User: The target is 2-oxo-4-hydroxy-4-carboxy-5-ureidoimidazoline decarboxylase from Streptomyces, and the binder is a 63-residue minibinder.

Target sequence: MPSTRIPEQGHAAPEGLERFNGKTETAARHLLARCLRNPRWAVRMAAHRPYPDLASLLAASDEAAYDLSPDELLHAVREECRLLRTDDLALAFLAADDPTAAPPAPGAGSGLWSEQQLRVVRSMPRAARTAVRAAWVAYEQKFGHGFVLSLEGVDPEDALNHLLSTVRDRLALAPEDERVLAAEELRQLARERLTRLIRSDRAGDFDPGCAEFPPFAPPLGLPV

Starting binder: MENYKKVELIFIEYKGELYILMILIDEDGDTSLEVVYFDNLDEVDEELKERVLEEYERRKANQ

Predicted structure:
């Protein structure tokens, strides 16, 4: 097997992690809110700084997320899905259905999905995008919250089939079983976002993973 | 259709394959989703197959 991949450092990138560890409590919580939309998780994560490496950061993320109640996790799922409705993917779906619609505002949205995953879905033909939107609407109508799925490790050429088959399989679940899977997806997304946060180069205020999407819009404030 | 309150069909041509997303809502309001290749329509019940073929012909007529 060719091993031409230049490994990342054998531990977390020191500069990204040091920058995160050195942020003020308020600045750290702001960044953490972009990784998981729950203030108690963000407070606990910020309070346990400094983290010695990425593995410790990710372990703390999982532990803090497991401490959240089912209601807190459900609210976090709903916040992620609210932000998806305002991100580039949701706005692109609307624009694709009405050619006279205003284009999406620059900087709108937040990263339920990575930039790569959003790029893959946005590059799909209109029929495929329509199918994803219809499946997502059906899911939300059944469970009262939107569909959360990490596409980490999924080949972009398989993404449509993976999305549709996952929606199909979850639609067959009882609501309590579906909530367990949704919570697992949120934890996975948080890990992905935290990894991007600390592996960013020094070029910006924020890591390329989250910085490649606009900052979170304020929550819509809609009741649950 | 006798078992379904709503059937929504979405035709997907992707990577050289034609398949159909079916969003099915039964009389109890339960939602399910099926994906079938157009060439495999024999795998769905006859009334869903007839609905797919009717919609397929309607879409071809409107192209």
């Amino acid at each position: 097997m060719p091993s031409t991949r230049i490994p990342e450092q054998g531990h977390a990138a020191p500069e990204g992690l040091e920058r995160f560890n050195g942020k003020t409590e308020t600045a750290a919580r702001h960044l953490l809110a972009r990784c998981l939309r729950n203030p108690r998780w963000a407070v606990r994560m910020a309070a346990h700084r400094p983290y010695p490496d990425l593995a410790s950061l990710l372990a703390a993320s999982d532990e803090a997320a497991y401490d959240l109640s089912p209601d807190e996790l459900l609210h976090a799922v709903r916040e992620e899905c609210r932000l998806l409705r305002t991100d580039d993917l949701a706005l692109a779906f609307l624009a694709a259905d009405d050619p006279t619609a205003a284009p999406p505002a620059p900087g709108a949205g937040s990263g339920l999905w990575s930039e790569q995953q959003l790029r893959v879905v946005r590059s799909m033909p209109r029929a495929a995008r329509t199918a994803v939107r219809a499946a997502w609407v059906a899911y939300e109508q059944k469970f009262g919250h939107g569909f959360v799925l990490s596409l980490e490790g999924v080949d972009p050429e398989d993404a449509l089939n993976h999305l549709l088959s996952t929606v199909r399989d979850r639609l067959a679940l009882a609501p309590e079983d579906e909530r367990v899977l949704a919570a697992e997806e949120l934890r996975q997304l948080a890990r992905e976002r935290l990894t991007r946060l600390i592996r960013s180069d020094r070029a910006g205020d924020f890591d390329p993973g989250c910085a490649e999407f606009p900052p979170f819009a304020p929550p819509l404030g809609l009741p649950v | 259709m006798e078992n379904y309150k709503k059937v929504e069909l979405i035709f997907i041509e992707y990577k050289g394959e034609l398949y159909i997303l079916m969003i099915l809502i039964d009389e109890d309001g339960d939602t399910s989703l099926e994906v079938v290749y157009f060439d495999n329509l024999d795998e769905v019940d006859e009334e869903l197959k007839e609905r797919v073929l009717e919609e397929y012909e309607r879409r071809k007529a409107n192209q």

What is the site like?

Expert: It is mostly helical, with small alanines (A128, A131, A134, A135, A138), leucines (L160, L164, L171) and polar or charged residues such as K142, E157, N161 and R168. The binder meets it with three strands and a loop. All structures and binding outcomes here are computed, not measured.

User: What do the binder mutations K15->R and L33->A do together?

Expert: Predicted affinity rises, making this variant the current lead. In the loop, R15 forms a salt bridge with target E157, where lysine bonded to the backbone. On the third strand, A33 still touches target R168 but gives up A135 and L171. The charge pairing may drive the gain, though neither mutation is tested alone.

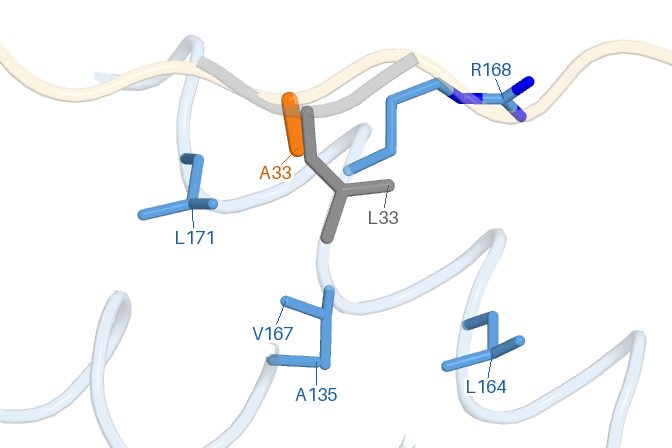
L33->A near target A135, R168 and L171, with the old side chain gray, the new one orange and target residues blue. Each close-up shows one of several predicted models, with close polar atoms joined by dashes; some don't hold up in repeat predictions, and the text doesn't count them.

User: And I12->L on the first strand?

Expert: It is strongly disfavored by the calculation. I12 rests against target A131, whereas the leucine variant has no reliable docked position. Since the two are isomers, shape probably matters, and isoleucine's branching near the backbone also suits a strand.

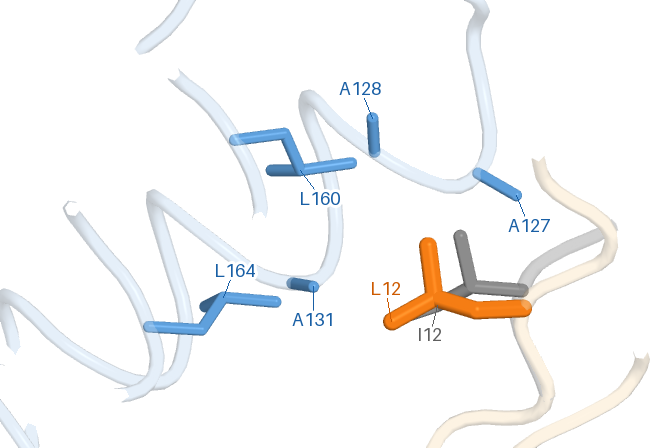
I12->L near target A128 and A131.

User: What about its neighbor, F11->K?

Expert: The modelled interaction gets weaker. Both side chains only graze target A127, so the contacts don't explain the loss.

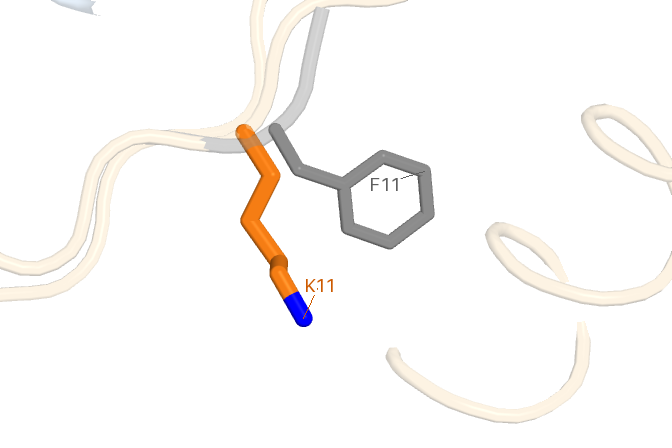
F11->K, with no target residue close enough to draw.

User: How does T31->I fare?

Expert: It is predicted to strengthen binding and joins the current lead. Isoleucine keeps threonine's backbone hydrogen bond and contact with target K142, and also reaches Q141. It has similar branching with more nonpolar surface, which plausibly suits the carbon stretches of those side chains.

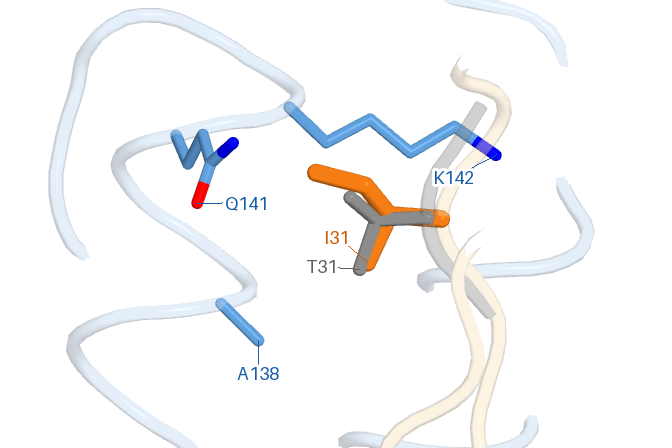
T31->I beside target Q141 and K142.

User: Suppose I23->F is paired with I31->Q?

Expert: Predicted affinity falls sharply, and the binder cannot be placed with confidence. In the current lead, I23 covers target A138 and I31 lies along Q141 and K142. A ring may be too bulky, or glutamine too polar, but the pair can't be separated.

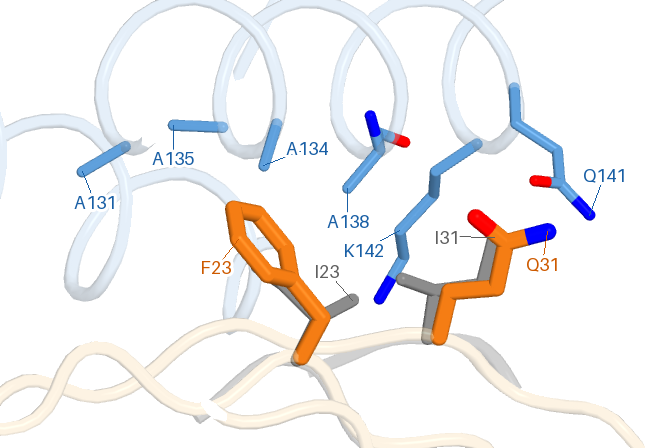
I23->F and I31->Q laid onto the earlier pose, near target A138, Q141 and K142.

User: What about I12->L with A33->F?

Expert: This comes out far behind in the prediction, with no trustworthy binding pose. The lead's I12 touches target A128 and A131, and A33 touches R168. Leucine at 12 has the same effect alone, so little can be inferred about phenylalanine.

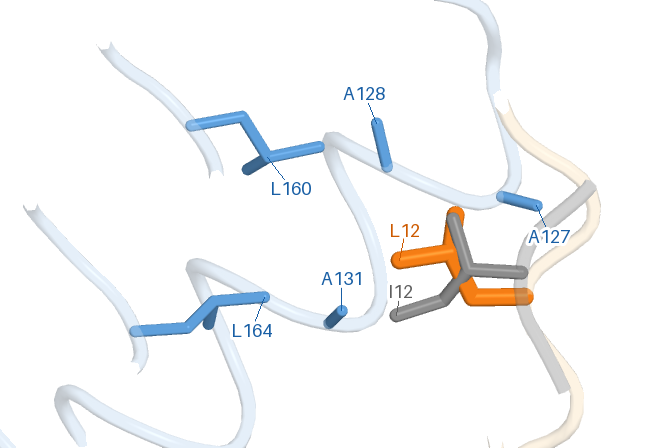
I12->L near target A128, A131 and L164.

User: And S32->A with V35->I?

Expert: Predicted affinity is about unchanged, so neither is kept. Position 32 hardly meets target L171 either way. I35 adds target R168 to valine's L164 contact, and binder Y19 gains a hydrogen bond to target N161, but I12 loses target A128. These shifts may cancel.

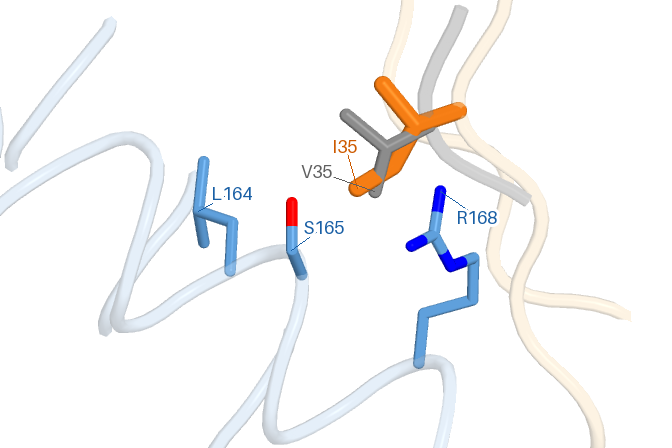
V35->I beside target L164 and R168.

User: What happens with I12->S and L21->W?

Expert: The calculation disfavors them heavily and finds no dependable pose. Binder I12 and L21 both cover target A131. Serine removes nonpolar surface while tryptophan adds considerable bulk, and either could spoil the fit.

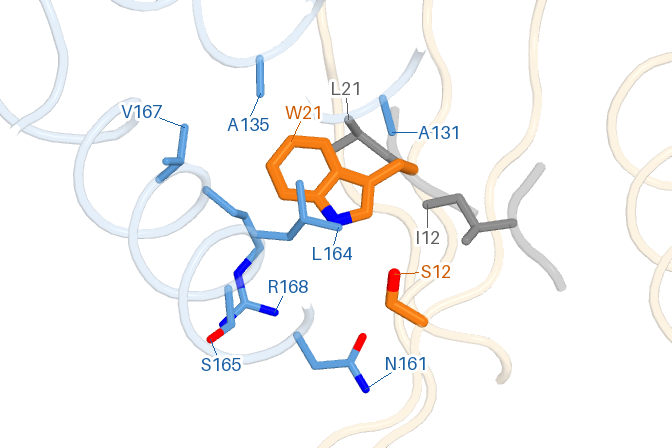
I12->S and L21->W around target A131 and L164.

User: How about I31->L?

Expert: It is predicted to weaken binding. Leucine retains the backbone bond and the contacts with target Q141 and K142, even adding A138 and L171, so lost contacts aren't the explanation. Isoleucine's branching may suit the strand better.

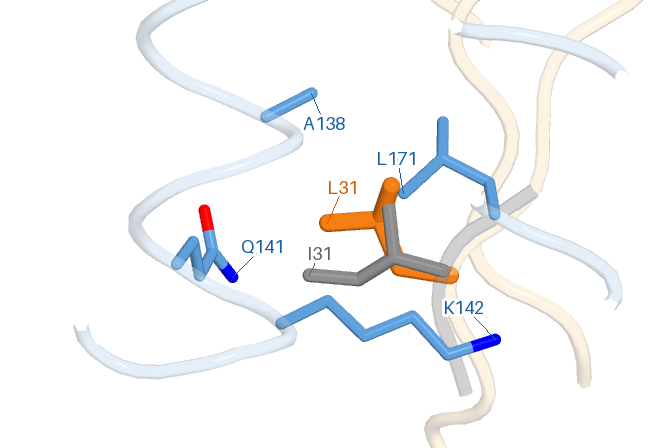
I31->L among target A138, Q141, K142 and L171.

User: And Y19->F on the second strand?

Expert: The prediction stays level, and tyrosine remains. In the current lead Y19 only brushes target N161, while F19 leans on L160. The hydroxyl seems dispensable in this setting.

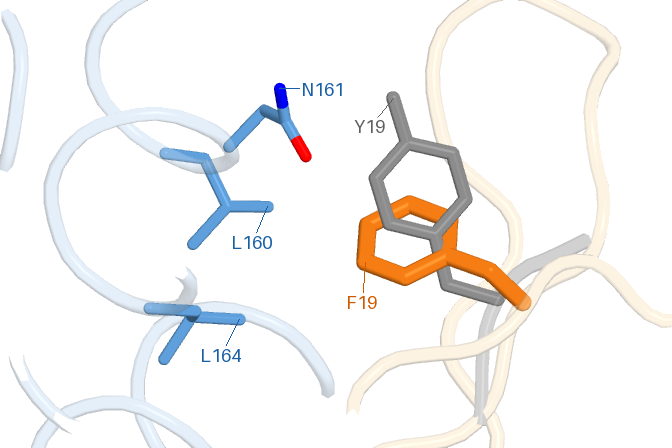
Y19->F near target L160 and N161.

User: What do Y14->W and A33->I give?

Expert: The modelled interaction weakens. W14 adds target M124 to tyrosine's P125 and L160, and I33 reaches target V167 and L171 besides R168. However, binder I31 loses its backbone bond to target K142, and I23 shifts from target A138 to A134. Extra bulk at either position may displace the sheet.

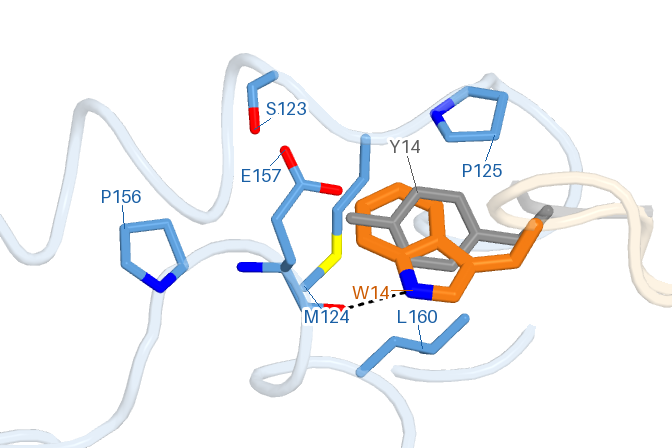
Y14->W beside target M124, P125 and L160.

User: What about E13->Q?

Expert: It makes no real difference to predicted affinity. Glutamate scarcely reaches target P125, and glutamine has no lasting target contact, so the charge appears unimportant.

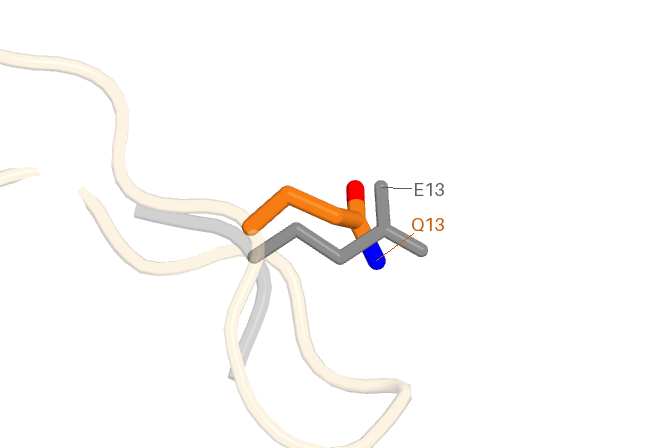
E13->Q, with no target residue near enough to show.

User: And E13->D?

Expert: This too ties with the current lead in the prediction. The shorter acid makes no persistent target contact, consistent with a peripheral position. E13 stays.

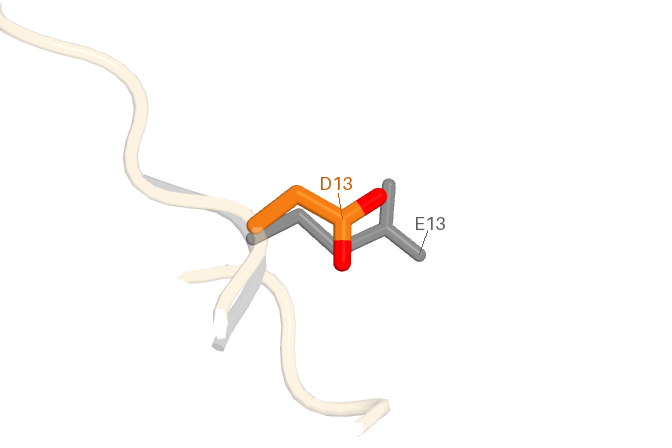
E13->D, with no target residue in drawing range.

User: What does I10->Y do?

Expert: The modelled interaction is about as strong as before, so I10 is retained. Tyrosine extends the contact from target A131 to T130 and A134. There seems to be room for a ring, but no clear reward.

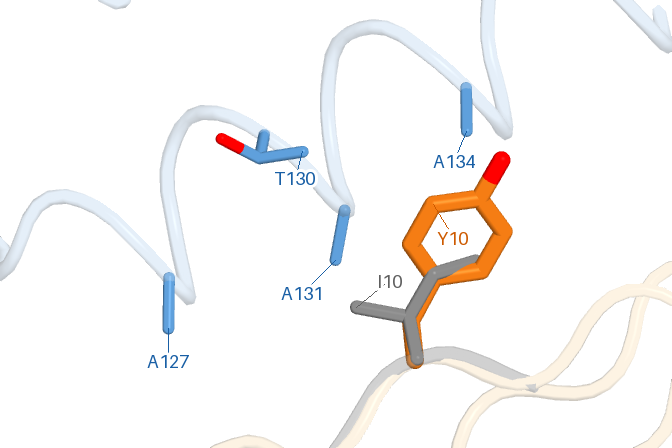
I10->Y over target T130, A131 and A134.

User: How do L21->M and I31->N fare?

Expert: Predicted affinity falls. M21 keeps target A131 and adds L164. N31 preserves the backbone bond to target K142 and bonds to the backbone of A138, but loses Q141. Giving up isoleucine's nonpolar surface may be the cost, though methionine could contribute.

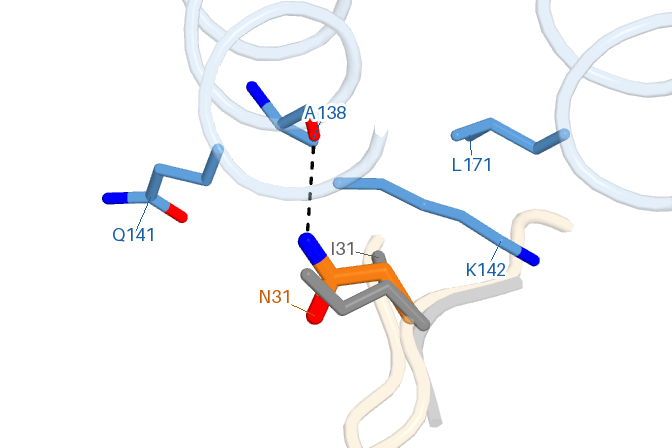
I31->N near target A138, Q141 and K142.

User: What about D30->E with V35->Y?

Expert: The pair is favored by the calculation and enters the current lead. E30 maintains the salt bridge with target K142. Where valine touched only target L164, Y35 lies across N161, L164, S165 and R168, with a hydrogen bond to N161 and a backbone hydrogen bond to R168. Elsewhere, binder Y14 bonds to the backbone of target E157, Y19 bonds to target N161, and I10 reaches target T130. Tyrosine's ring and hydroxyl plausibly suit this partly polar patch, though its effect isn't isolated.

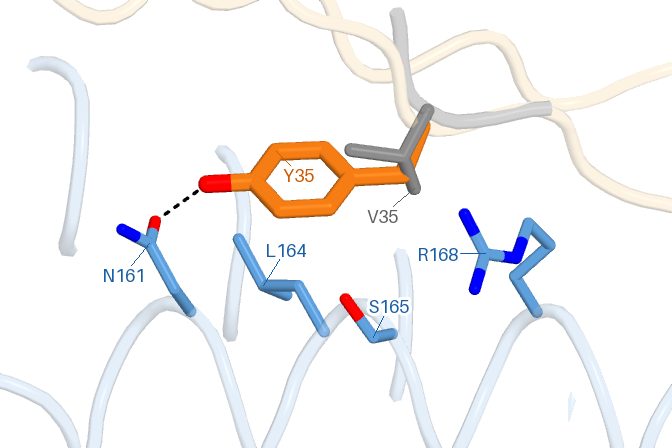
V35->Y against target N161, L164, S165 and R168.

User: And E8->L with F11->V?

Expert: They are predicted to weaken binding greatly. Before and after, positions 8 and 11 merely skim target A134 and A127, respectively. Binder I23 loses target A134, which hardly explains so large a drop. Both replacements of F11 accompany losses, so it may support the binder's own fold.

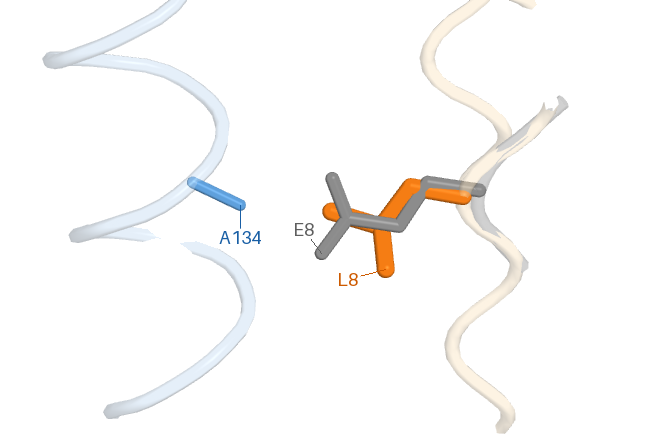
E8->L near target A134.

User: Which design is best overall?

Expert: The one carrying K15->R, D30->E, T31->I, L33->A and V35->Y. It comes out far ahead of the start in the prediction, with a confidently modelled interface.

Final binder: MENYKKVELIFIEYRGELYILMILIDEDGEISAEYVYFDNLDEVDEELKERVLEEYERRKANQ

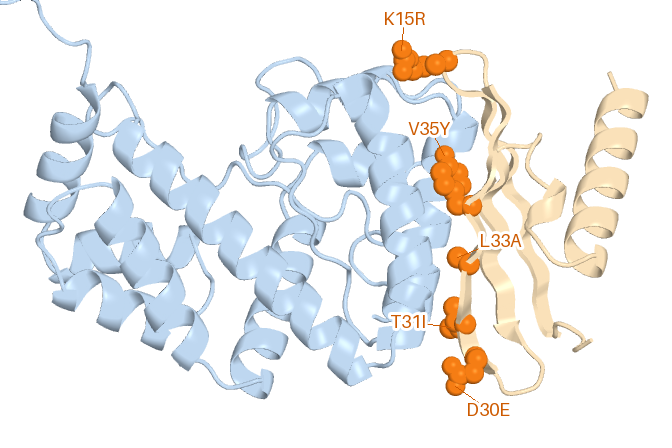
The final complex, with the target pale blue, the binder pale orange and side chains that differ from the start as orange spheres.

User: So what does this target want from a binder?

Expert: The predictions favor aliphatic side chains at binder positions 10, 12, 21 and 23 over the target's alanine-rich helix, especially isoleucine at 12. They also favor isoleucine at 31, beside target Q141 and K142, with its backbone bond intact.

Around these, the best modelled design pairs an acid at 30 with target K142 and arginine at 15 with target E157. It has a small residue at 33 and tyrosines at 14, 19 and 35, hydrogen bonding to target E157 or N161. The preferences at 15, 30, 33 and 35 rest on paired mutations. Position 13 tolerates conservative changes, as does 19 before Y35 arrives, and 10 accepts a ring.

The calculations argue against leucine at 12 or 31 and against replacing F11. Less certainly, they disfavor polar amides at 31 and added bulk at 14, 21, 23 or 33. Touching more of the target does not by itself raise predicted affinity.